The target is bS18, a protein of the small subunit of the bacterial ribosome. Its binding site combines a helical stretch of basic and hydrophobic residues with nearby loops. All structures and binding outcomes here are computed, and none has been tested by experiment.

Target sequence: MTNQNQSQTQTTQTVEKVSSRQKKKKRVCSFCVERIYDIDYKDVNRLKKFLTERGKIMPRRTTGNCARHQRQLTRAIKRARILALLPFIVE

Starting minibinder, 63 residues: SEEEERLRRYLERRVREKRRYISPEELGEIIDEVYPNPSDDEFAEAAAKARRILRRVQRELGQ

Computed backbone of the complex, before any changes:
């Protein structure tokens, strides 16, 4: 009983600093929004959206994916490359 | 091995049934059927085996 946890948790003060700047197309994990639990490597049109023009896998800060989905995405893209569904790196 | 033989039977059936190129997507479906939930290494090996088998089957079927 004693105490309290209120103590400074203050707050998730984080509220504004977290998503801070207005409209910047802050990216959120689209897989989570769409409730996709597992990413299918055969869904080529979806995977393509996460490759750069040179065929590299976009990093999390660009995709906005959560860590779990980003790992699945990387794995799915690598499998799709193995089956020639997606290109490797374009030079 | 049993998985390799299953791969061969599926691939041979699709080539005989369609008499045409098996798309990478179809190849993925066949691998998923034969290897439920493979590790990454197993997937890469399965893909390599499937391609080797497919080339052999197509050659043997007179394509």
């Amino acid at each position: 009983m004693t105490n309290q946890n209120q103590s400074q948790t203050q707050t998730t003060q984080t509220v504004e600093k977290v998503s801070s700047r207005q409209k910047k197309k802050k990216r959120v994990c689209s897989f989570c929004v769409e409730r996709i639990y597992d990413i299918d490597y055969k869904d080529v049109n979806r995977l393509k959206k996460f490759l750069t023009e040179r065929g590299k896998i976009m990093p999390r800060r660009t995709t906005g994916n959560c860590a779990r989905h980003q790992r699945q995405l990387t794995r799915a893209i690598k499998r799709a490359r193995i089956l020639a569904l997606l290109p490797f790196i374009v030079e | 091995s049993e998985e390799e033989e299953r791969l061969r039977r599926y691939l041979e059936r699709r080539v005989r049934e369609k008499r045409r190129y098996i798309s990478p997507e179809e190849l993925g479906e066949i691998i998923d059927e034969v290897y439920p939930n493979p590790s990454d290494d197993e997937f890469a090996e399965a893909a390599a085996k499937a391609r080797r088998i497919l080339r052999r089957v197509q050659r043997e079927l007179g394509q």

The target presents Arg75, Arg79, Ile82 and Leu83 on the helical stretch, and Tyr41, Lys42 and Leu85 on the loops. The binder meets them with its second and third helices and the connecting loop. Each round makes replacements in the reference, the best binder so far, and is judged against it.

## Round 1: Gly28Trp, Asp40Glu, Arg51His

Per the model, Gly28Trp, Asp40Glu and Arg51His together probably lower affinity greatly. In the reference, the Gly28 backbone hydrogen-bonds to target Tyr41, Asp40 forms salt bridges with target Arg75 and Arg79, and Arg51 only grazes the site. The variant has no reliable placement and is discarded. Tryptophan may not fit where glycine allows a close approach, although its effect is not isolated.

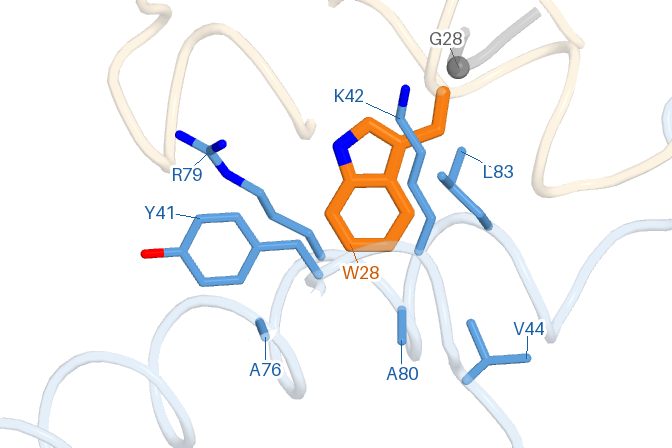
Gly28Trp near target Tyr41, Lys42 and Leu83, with the old side chain gray, the new one orange and target residues blue. Throughout, dashed lines are the polar contacts of just the one model drawn; the text counts only contacts that most of the models share.

## Round 2: Val15Tyr, Ala44Val

If the binder is given Val15Tyr and Ala44Val, it is predicted to bind better. Position 15, in the first helix, makes no lasting target contact, and position 44, in the third, brushes target Ile82 as either residue. These contacts do not explain the gain. Both replacements enter the reference.

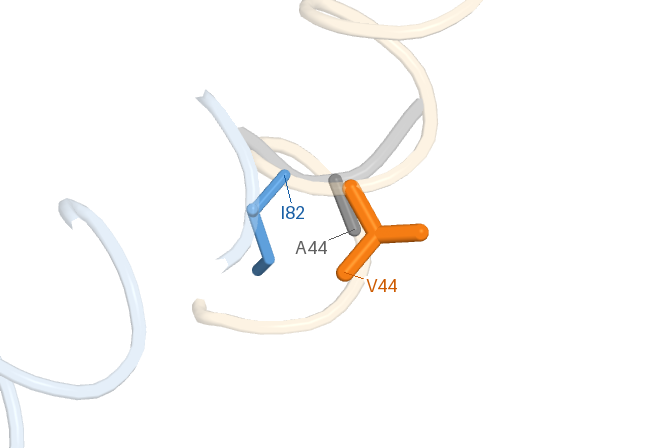
Ala44Val beside target Ile82.

## Round 3: Ile31Phe, Phe43Gln

Adding Ile31Phe and Phe43Gln is expected to make binding much weaker. Ile31 rests against target Leu83, while Phe43, in the third helix, nestles among target Tyr41, Arg79, Ile82 and Leu83. The variant cannot be placed with confidence and is dropped. Polar glutamine plausibly suits this largely hydrophobic patch poorly, and a ring at position 31 may crowd it.

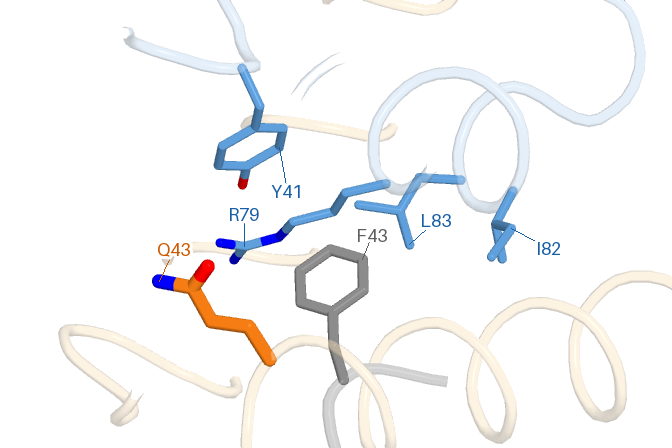
Phe43Gln among target Tyr41, Arg79, Ile82 and Leu83.

## Round 4: Pro24Ile, Phe43Leu

The predicted effect of Pro24Ile with Phe43Leu is to reduce binding. The binder shifts: position 24 leaves target Leu85 for target Val44, Leu83 and Ala84, and binder Arg51 reaches target Leu86. Leu43 keeps target Arg79 and Ile82 but loses Tyr41 and Leu83, suggesting that leucine cannot span the patch as the ring does. The reference stands.

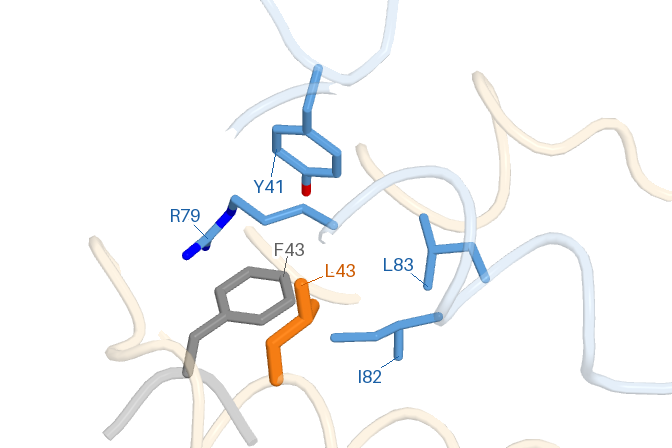
Phe43Leu with target Tyr41, Arg79, Ile82 and Leu83.

## Round 5: Phe43Asp, Arg51Met

According to the model, Phe43Asp and Arg51Met probably cut affinity sharply. No dependable complex emerges, and neither is kept. Aspartate would put a charge where the ring was packed, which is usually costly. Methionine also cannot reproduce the side-chain hydrogen bonding of Arg51, which in this reference reaches the backbone of target Ile82.

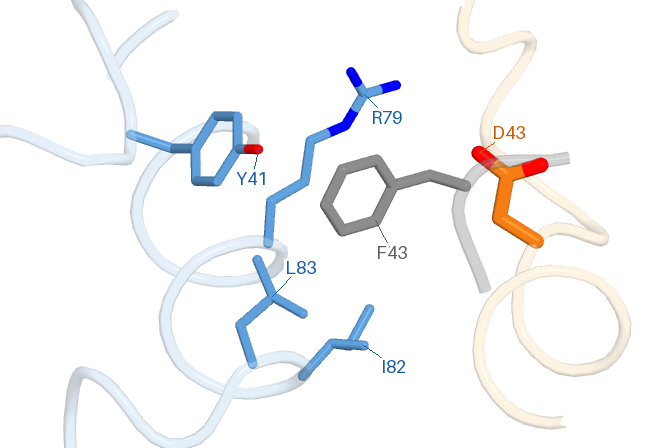
Phe43Asp overlaid on the reference pose, with target Tyr41, Arg79, Ile82 and Leu83.

## Round 6: Glu25Lys, Leu27Phe

Given Glu25Lys and Leu27Phe, the binder is expected to bind about as before. Lys25, like the glutamate, only skims target Lys42, and it loses a faint contact with target Leu85. Phe27 lies more fully against target Leu83 than leucine did, but the pair brings no net benefit and is not adopted.

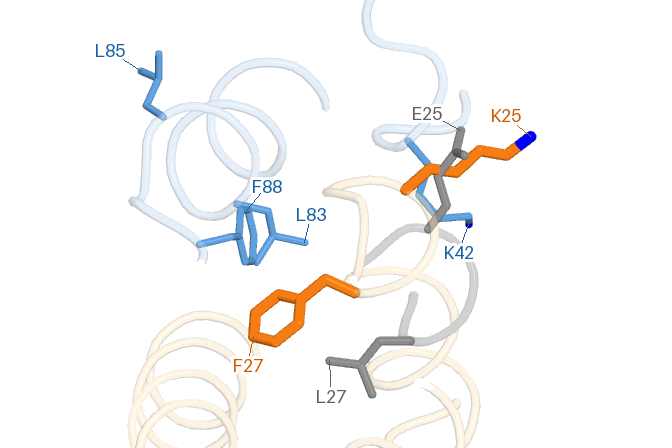
Leu27Phe and Glu25Lys near target Lys42, Leu83 and Leu85.

## Round 7: Glu29Asp, Asp40Gln, Arg51Tyr

Introducing Glu29Asp, Asp40Gln and Arg51Tyr should, by prediction, weaken binding. Asp29 still leans on target Lys42. Tyr51 lies against target Leu83 and bonds to its backbone instead of that of Ile82. Neutral Gln40 trades salt bridges with target Arg75 and Arg79 for a hydrogen bond to Arg79, a plausible source of the loss. The reference is unchanged.

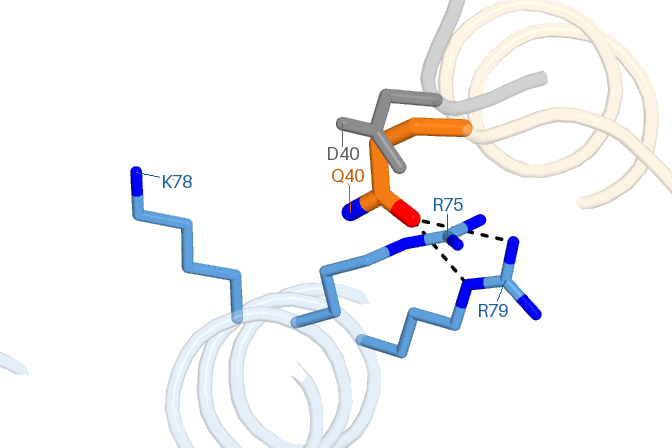
Asp40Gln near target Arg75, Lys78 and Arg79.

## Round 8: Glu25Gln, Gly28Val, Ile31Tyr

What Glu25Gln, Gly28Val and Ile31Tyr do to modelled binding is reduce it severely. The variant finds no convincing position and is set aside. Glu25 had only marginal contacts, so suspicion falls on added bulk where Gly28 approaches target Tyr41 and Ile31 meets target Leu83.

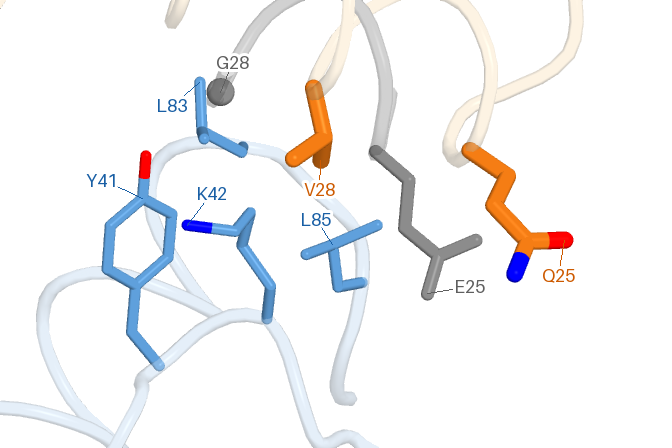
Gly28Val and Glu25Gln near target Tyr41, Lys42, Leu83 and Leu85.

## Round 9: Asp32Trp, Pro38His

Per the model, Asp32Trp and Pro38His probably lower affinity drastically. Asp32, in the second helix, both packs against and hydrogen-bonds to target Tyr41, and pairs with the charge of target Lys42. In the loop, the Pro38 backbone hydrogen-bonds to target Arg79. The rejected variant has no trustworthy pose, perhaps because it loses the carboxylate and loosens the loop.

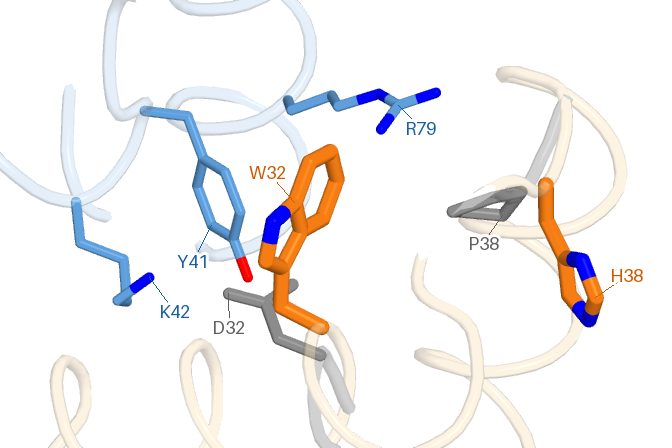
Asp32Trp and Pro38His overlaid on the reference pose, with target Tyr41, Lys42 and Arg79.

## Round 10: Pro24Leu, Glu29Arg, Asp32Tyr

If the binder receives Pro24Leu, Glu29Arg and Asp32Tyr, it is predicted to bind far worse. Pro24 had rested on target Leu85, and both acids had contacted target Lys42. Removing them and placing a positive charge near that lysine may explain why no clear complex forms. None is retained.

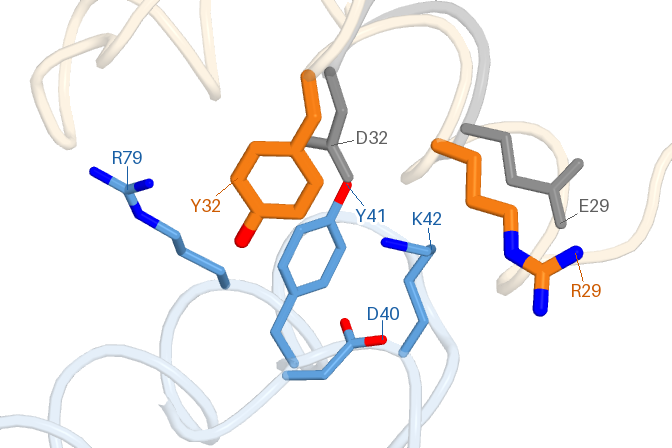
Asp32Tyr and Glu29Arg overlaid on the reference pose, with target Asp40, Tyr41 and Lys42.

## Round 11: Glu29Tyr, Asp32Leu, Pro38Gly

Adding Glu29Tyr, Asp32Leu and Pro38Gly is expected to make binding far weaker. Leucine is close to aspartate in size but cannot make its polar bonds to target Tyr41 and Lys42. Tyr29 removes the other acid beside that lysine, and glycine may slacken the loop at target Arg79. Placement becomes uncertain, and the reference stays.

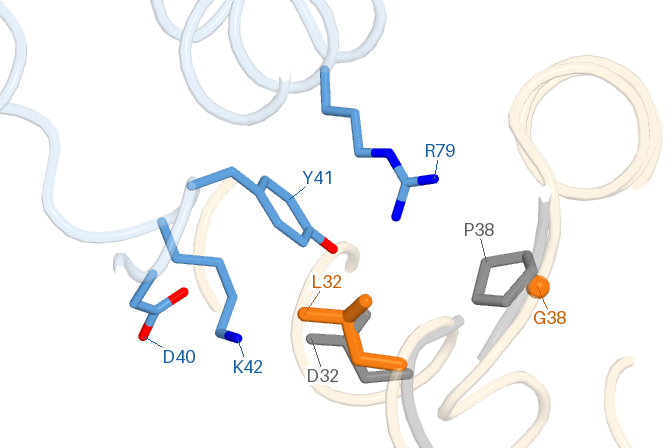
Asp32Leu and Pro38Gly overlaid on the reference pose, with target Tyr41, Lys42 and Arg79.

## Round 12: Glu29Gln, Asp32Ala

The computed effect of Glu29Gln with Asp32Ala is a large loss of binding. This variant also lacks a reliable pose and is dropped. Since neither replacement adds appreciable bulk, the likelier cause is the loss of charge and hydrogen bonding at target Tyr41 and Lys42.

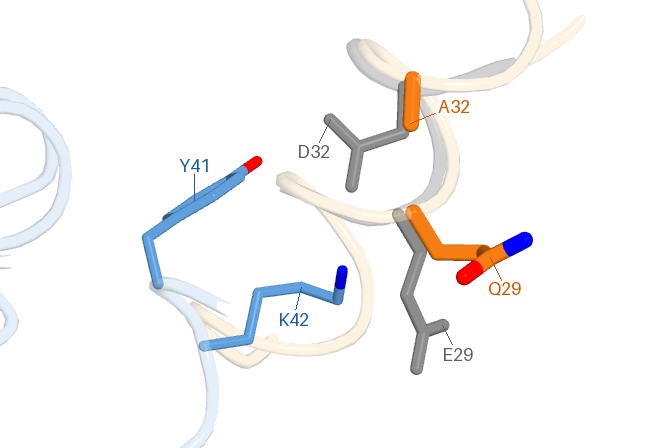
Asp32Ala and Glu29Gln overlaid on the reference pose, with target Tyr41 and Lys42.

## Round 13: Pro38Asp, Arg51Phe

In the model, Pro38Asp and Arg51Phe probably reduce affinity steeply. The original residues hydrogen-bond to target Arg79 and Ile82 respectively, whereas the discarded variant cannot be positioned reliably. Even an acid near target Arg79 does not rescue the pair, so the backbone shape imposed by proline may matter more than charge there.

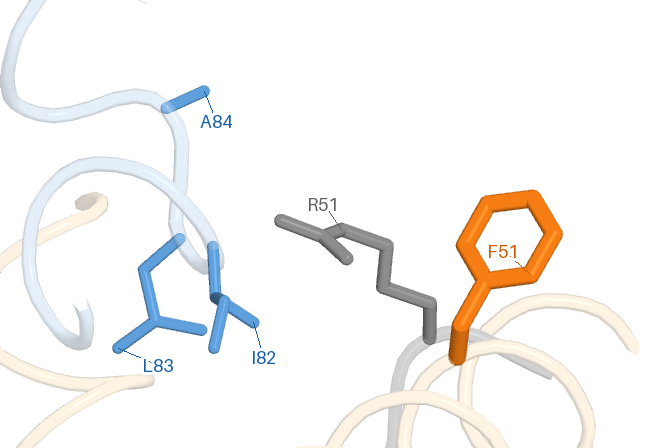
Arg51Phe overlaid on the reference pose, with target Ile82, Leu83 and Ala84.

## Round 14: Phe43Tyr, Arg51Tyr

With Phe43Tyr and Arg51Tyr, the binder is predicted to bind far worse. No credible complex results, and neither is kept. Tyr51 allowed a defined pose in round 7, which points tentatively to position 43: the added hydroxyl may lack room or a partner among target Tyr41, Arg79, Ile82 and Leu83.

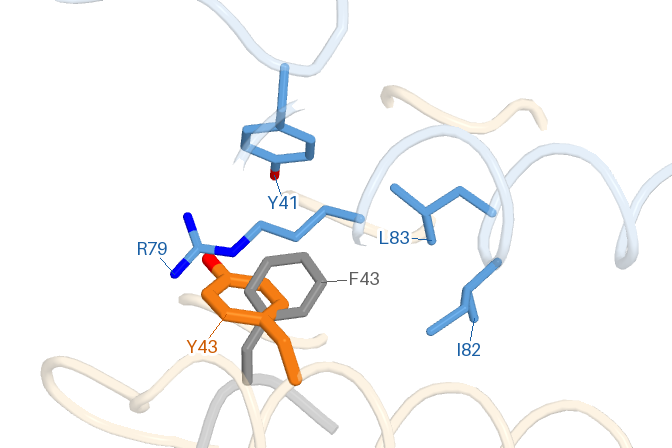
Phe43Tyr among target Tyr41, Arg79, Ile82 and Leu83.

## Round 15: Glu25Lys, Glu33Ala

Adding Glu25Lys and Glu33Ala is expected to make binding tighter. Lys25 now lies against target Lys42, which glutamate only grazed, while position 33 has no persistent target contact before or after. Glu25Lys brought no gain alongside Leu27Phe, so Glu33Ala or the combination may be responsible. Both join the reference.

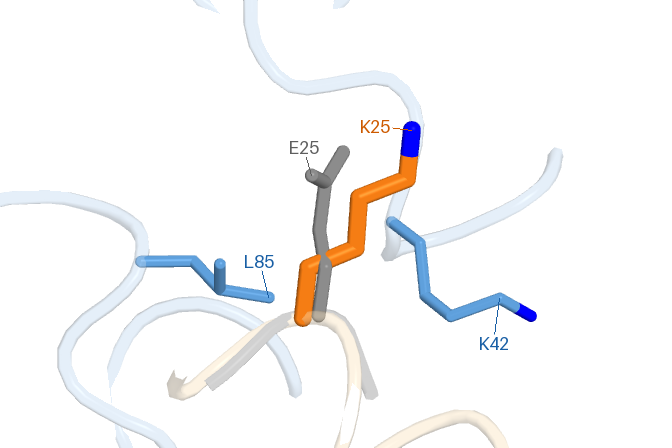
Glu25Lys near target Lys42 and Leu85.

## Round 16: Leu11Phe, Arg14Phe, Ser39Gly

What Leu11Phe, Arg14Phe and Ser39Gly do to predicted binding is improve it. Positions 11 and 14, in the first helix, make no sustained target contact, and loop position 39 still only brushes target Arg75 and Arg79. The contacts offer no explanation, though an effect on the binder's own fold is possible. All three are carried forward.

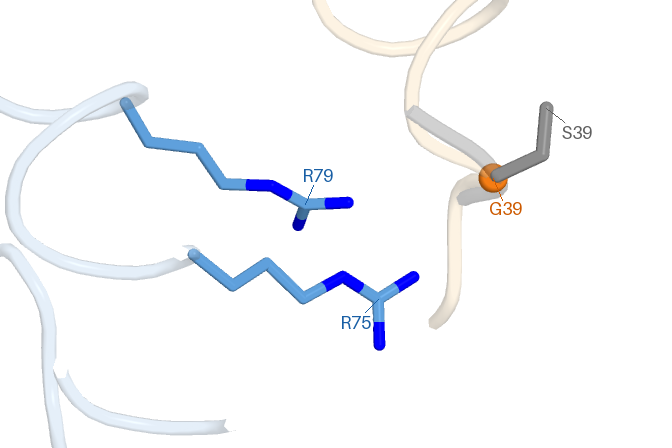
Ser39Gly near target Arg75 and Arg79.

## Round 17: Glu12Arg, Leu27Ile

Per the model, Glu12Arg and Leu27Ile probably leave affinity much the same. Position 12 stays off the interface, and isoleucine at 27 touches target Leu83 as lightly as leucine does, consistent with a conservative change at the rim. Neither is adopted.

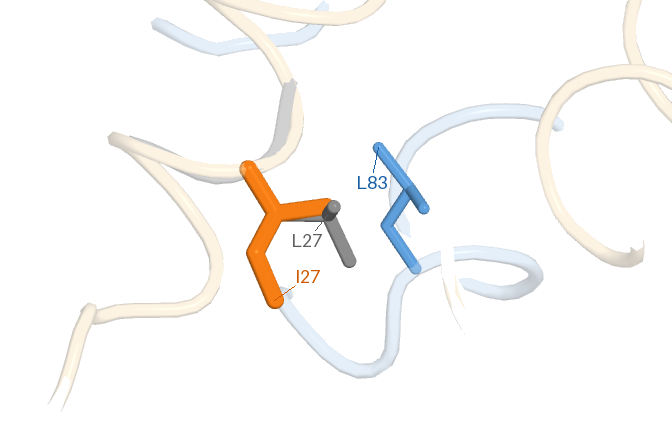
Leu27Ile beside target Leu83.

## Round 18: Asp41Glu, Glu45Arg

If given Asp41Glu and Glu45Arg, the binder is expected to bind about equally well. Neither third-helix position engages the target steadily before or after, which may be why even a charge reversal is tolerated. The reference is retained.

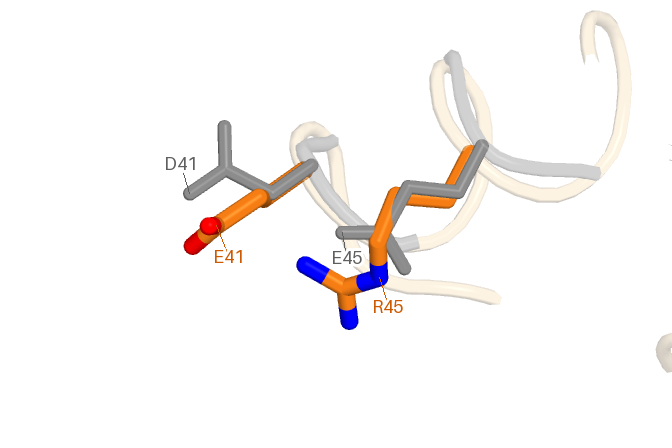
Asp41Glu and Glu45Arg, with no target residue near enough to draw.

## Round 19: Lys25His, Pro38Val, Phe43Arg

Introducing Lys25His, Pro38Val and Phe43Arg is predicted to make binding much weaker. The replacements alter the contact with target Lys42, remove the proline beside target Arg79 and bring a charge to target Ile82 and Leu83. Arg43 could also be repelled by target Arg79. The variant has no dependable pose and is rejected.

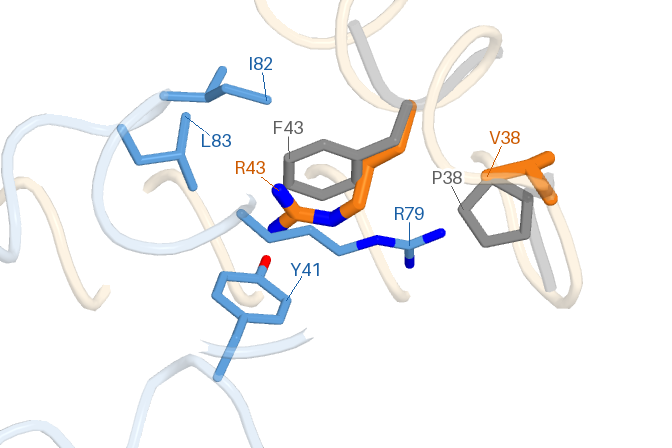
Phe43Arg and Pro38Val overlaid on the reference pose, with target Tyr41, Arg79, Ile82 and Leu83.

## The final design

The best design is the reference from round 16, predicted to bind far better than the start and with a confidently modelled interface. It carries Leu11Phe, Arg14Phe, Val15Tyr, Glu25Lys, Glu33Ala, Ser39Gly and Ala44Val.

Final sequence: SEEEERLRRYFERFYREKRRYISPKELGEIIDAVYPNPGDDEFVEAAAKARRILRRVQRELGQ

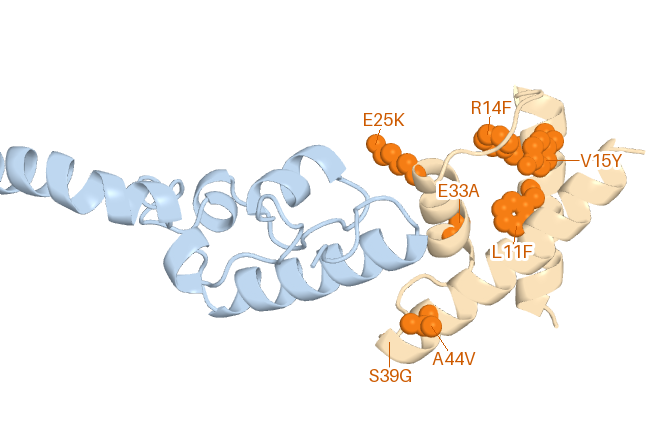
The final complex, with the target pale blue, the binder pale orange and side chains that differ from the start as orange spheres.

## What bS18 asks of a binder

The predictions favor a hydrophobic center flanked by acids. Binder Phe43 spans target Tyr41, Arg79, Ile82 and Leu83, supported by binder Ile31. On one side, binder Asp32 engages target Tyr41 and Lys42, with binder Glu29 alongside. On the other, binder Asp40 pairs with target Arg75 and Arg79. The favored binder also keeps tiny Gly28 and rigid Pro38, which hydrogen-bond through their backbones, as well as Pro24 against target Leu85 and Arg51 bonded to the backbone of target Ile82.

The predictions disfavor smaller, polar or charged residues at binder position 43, bulk at 28 and 31, and loss of the interface acids or the loop proline. Because replacements always come in groups, each of these preferences is an inference. The predicted gains come from preserving this core while varying the rim and positions away from the target.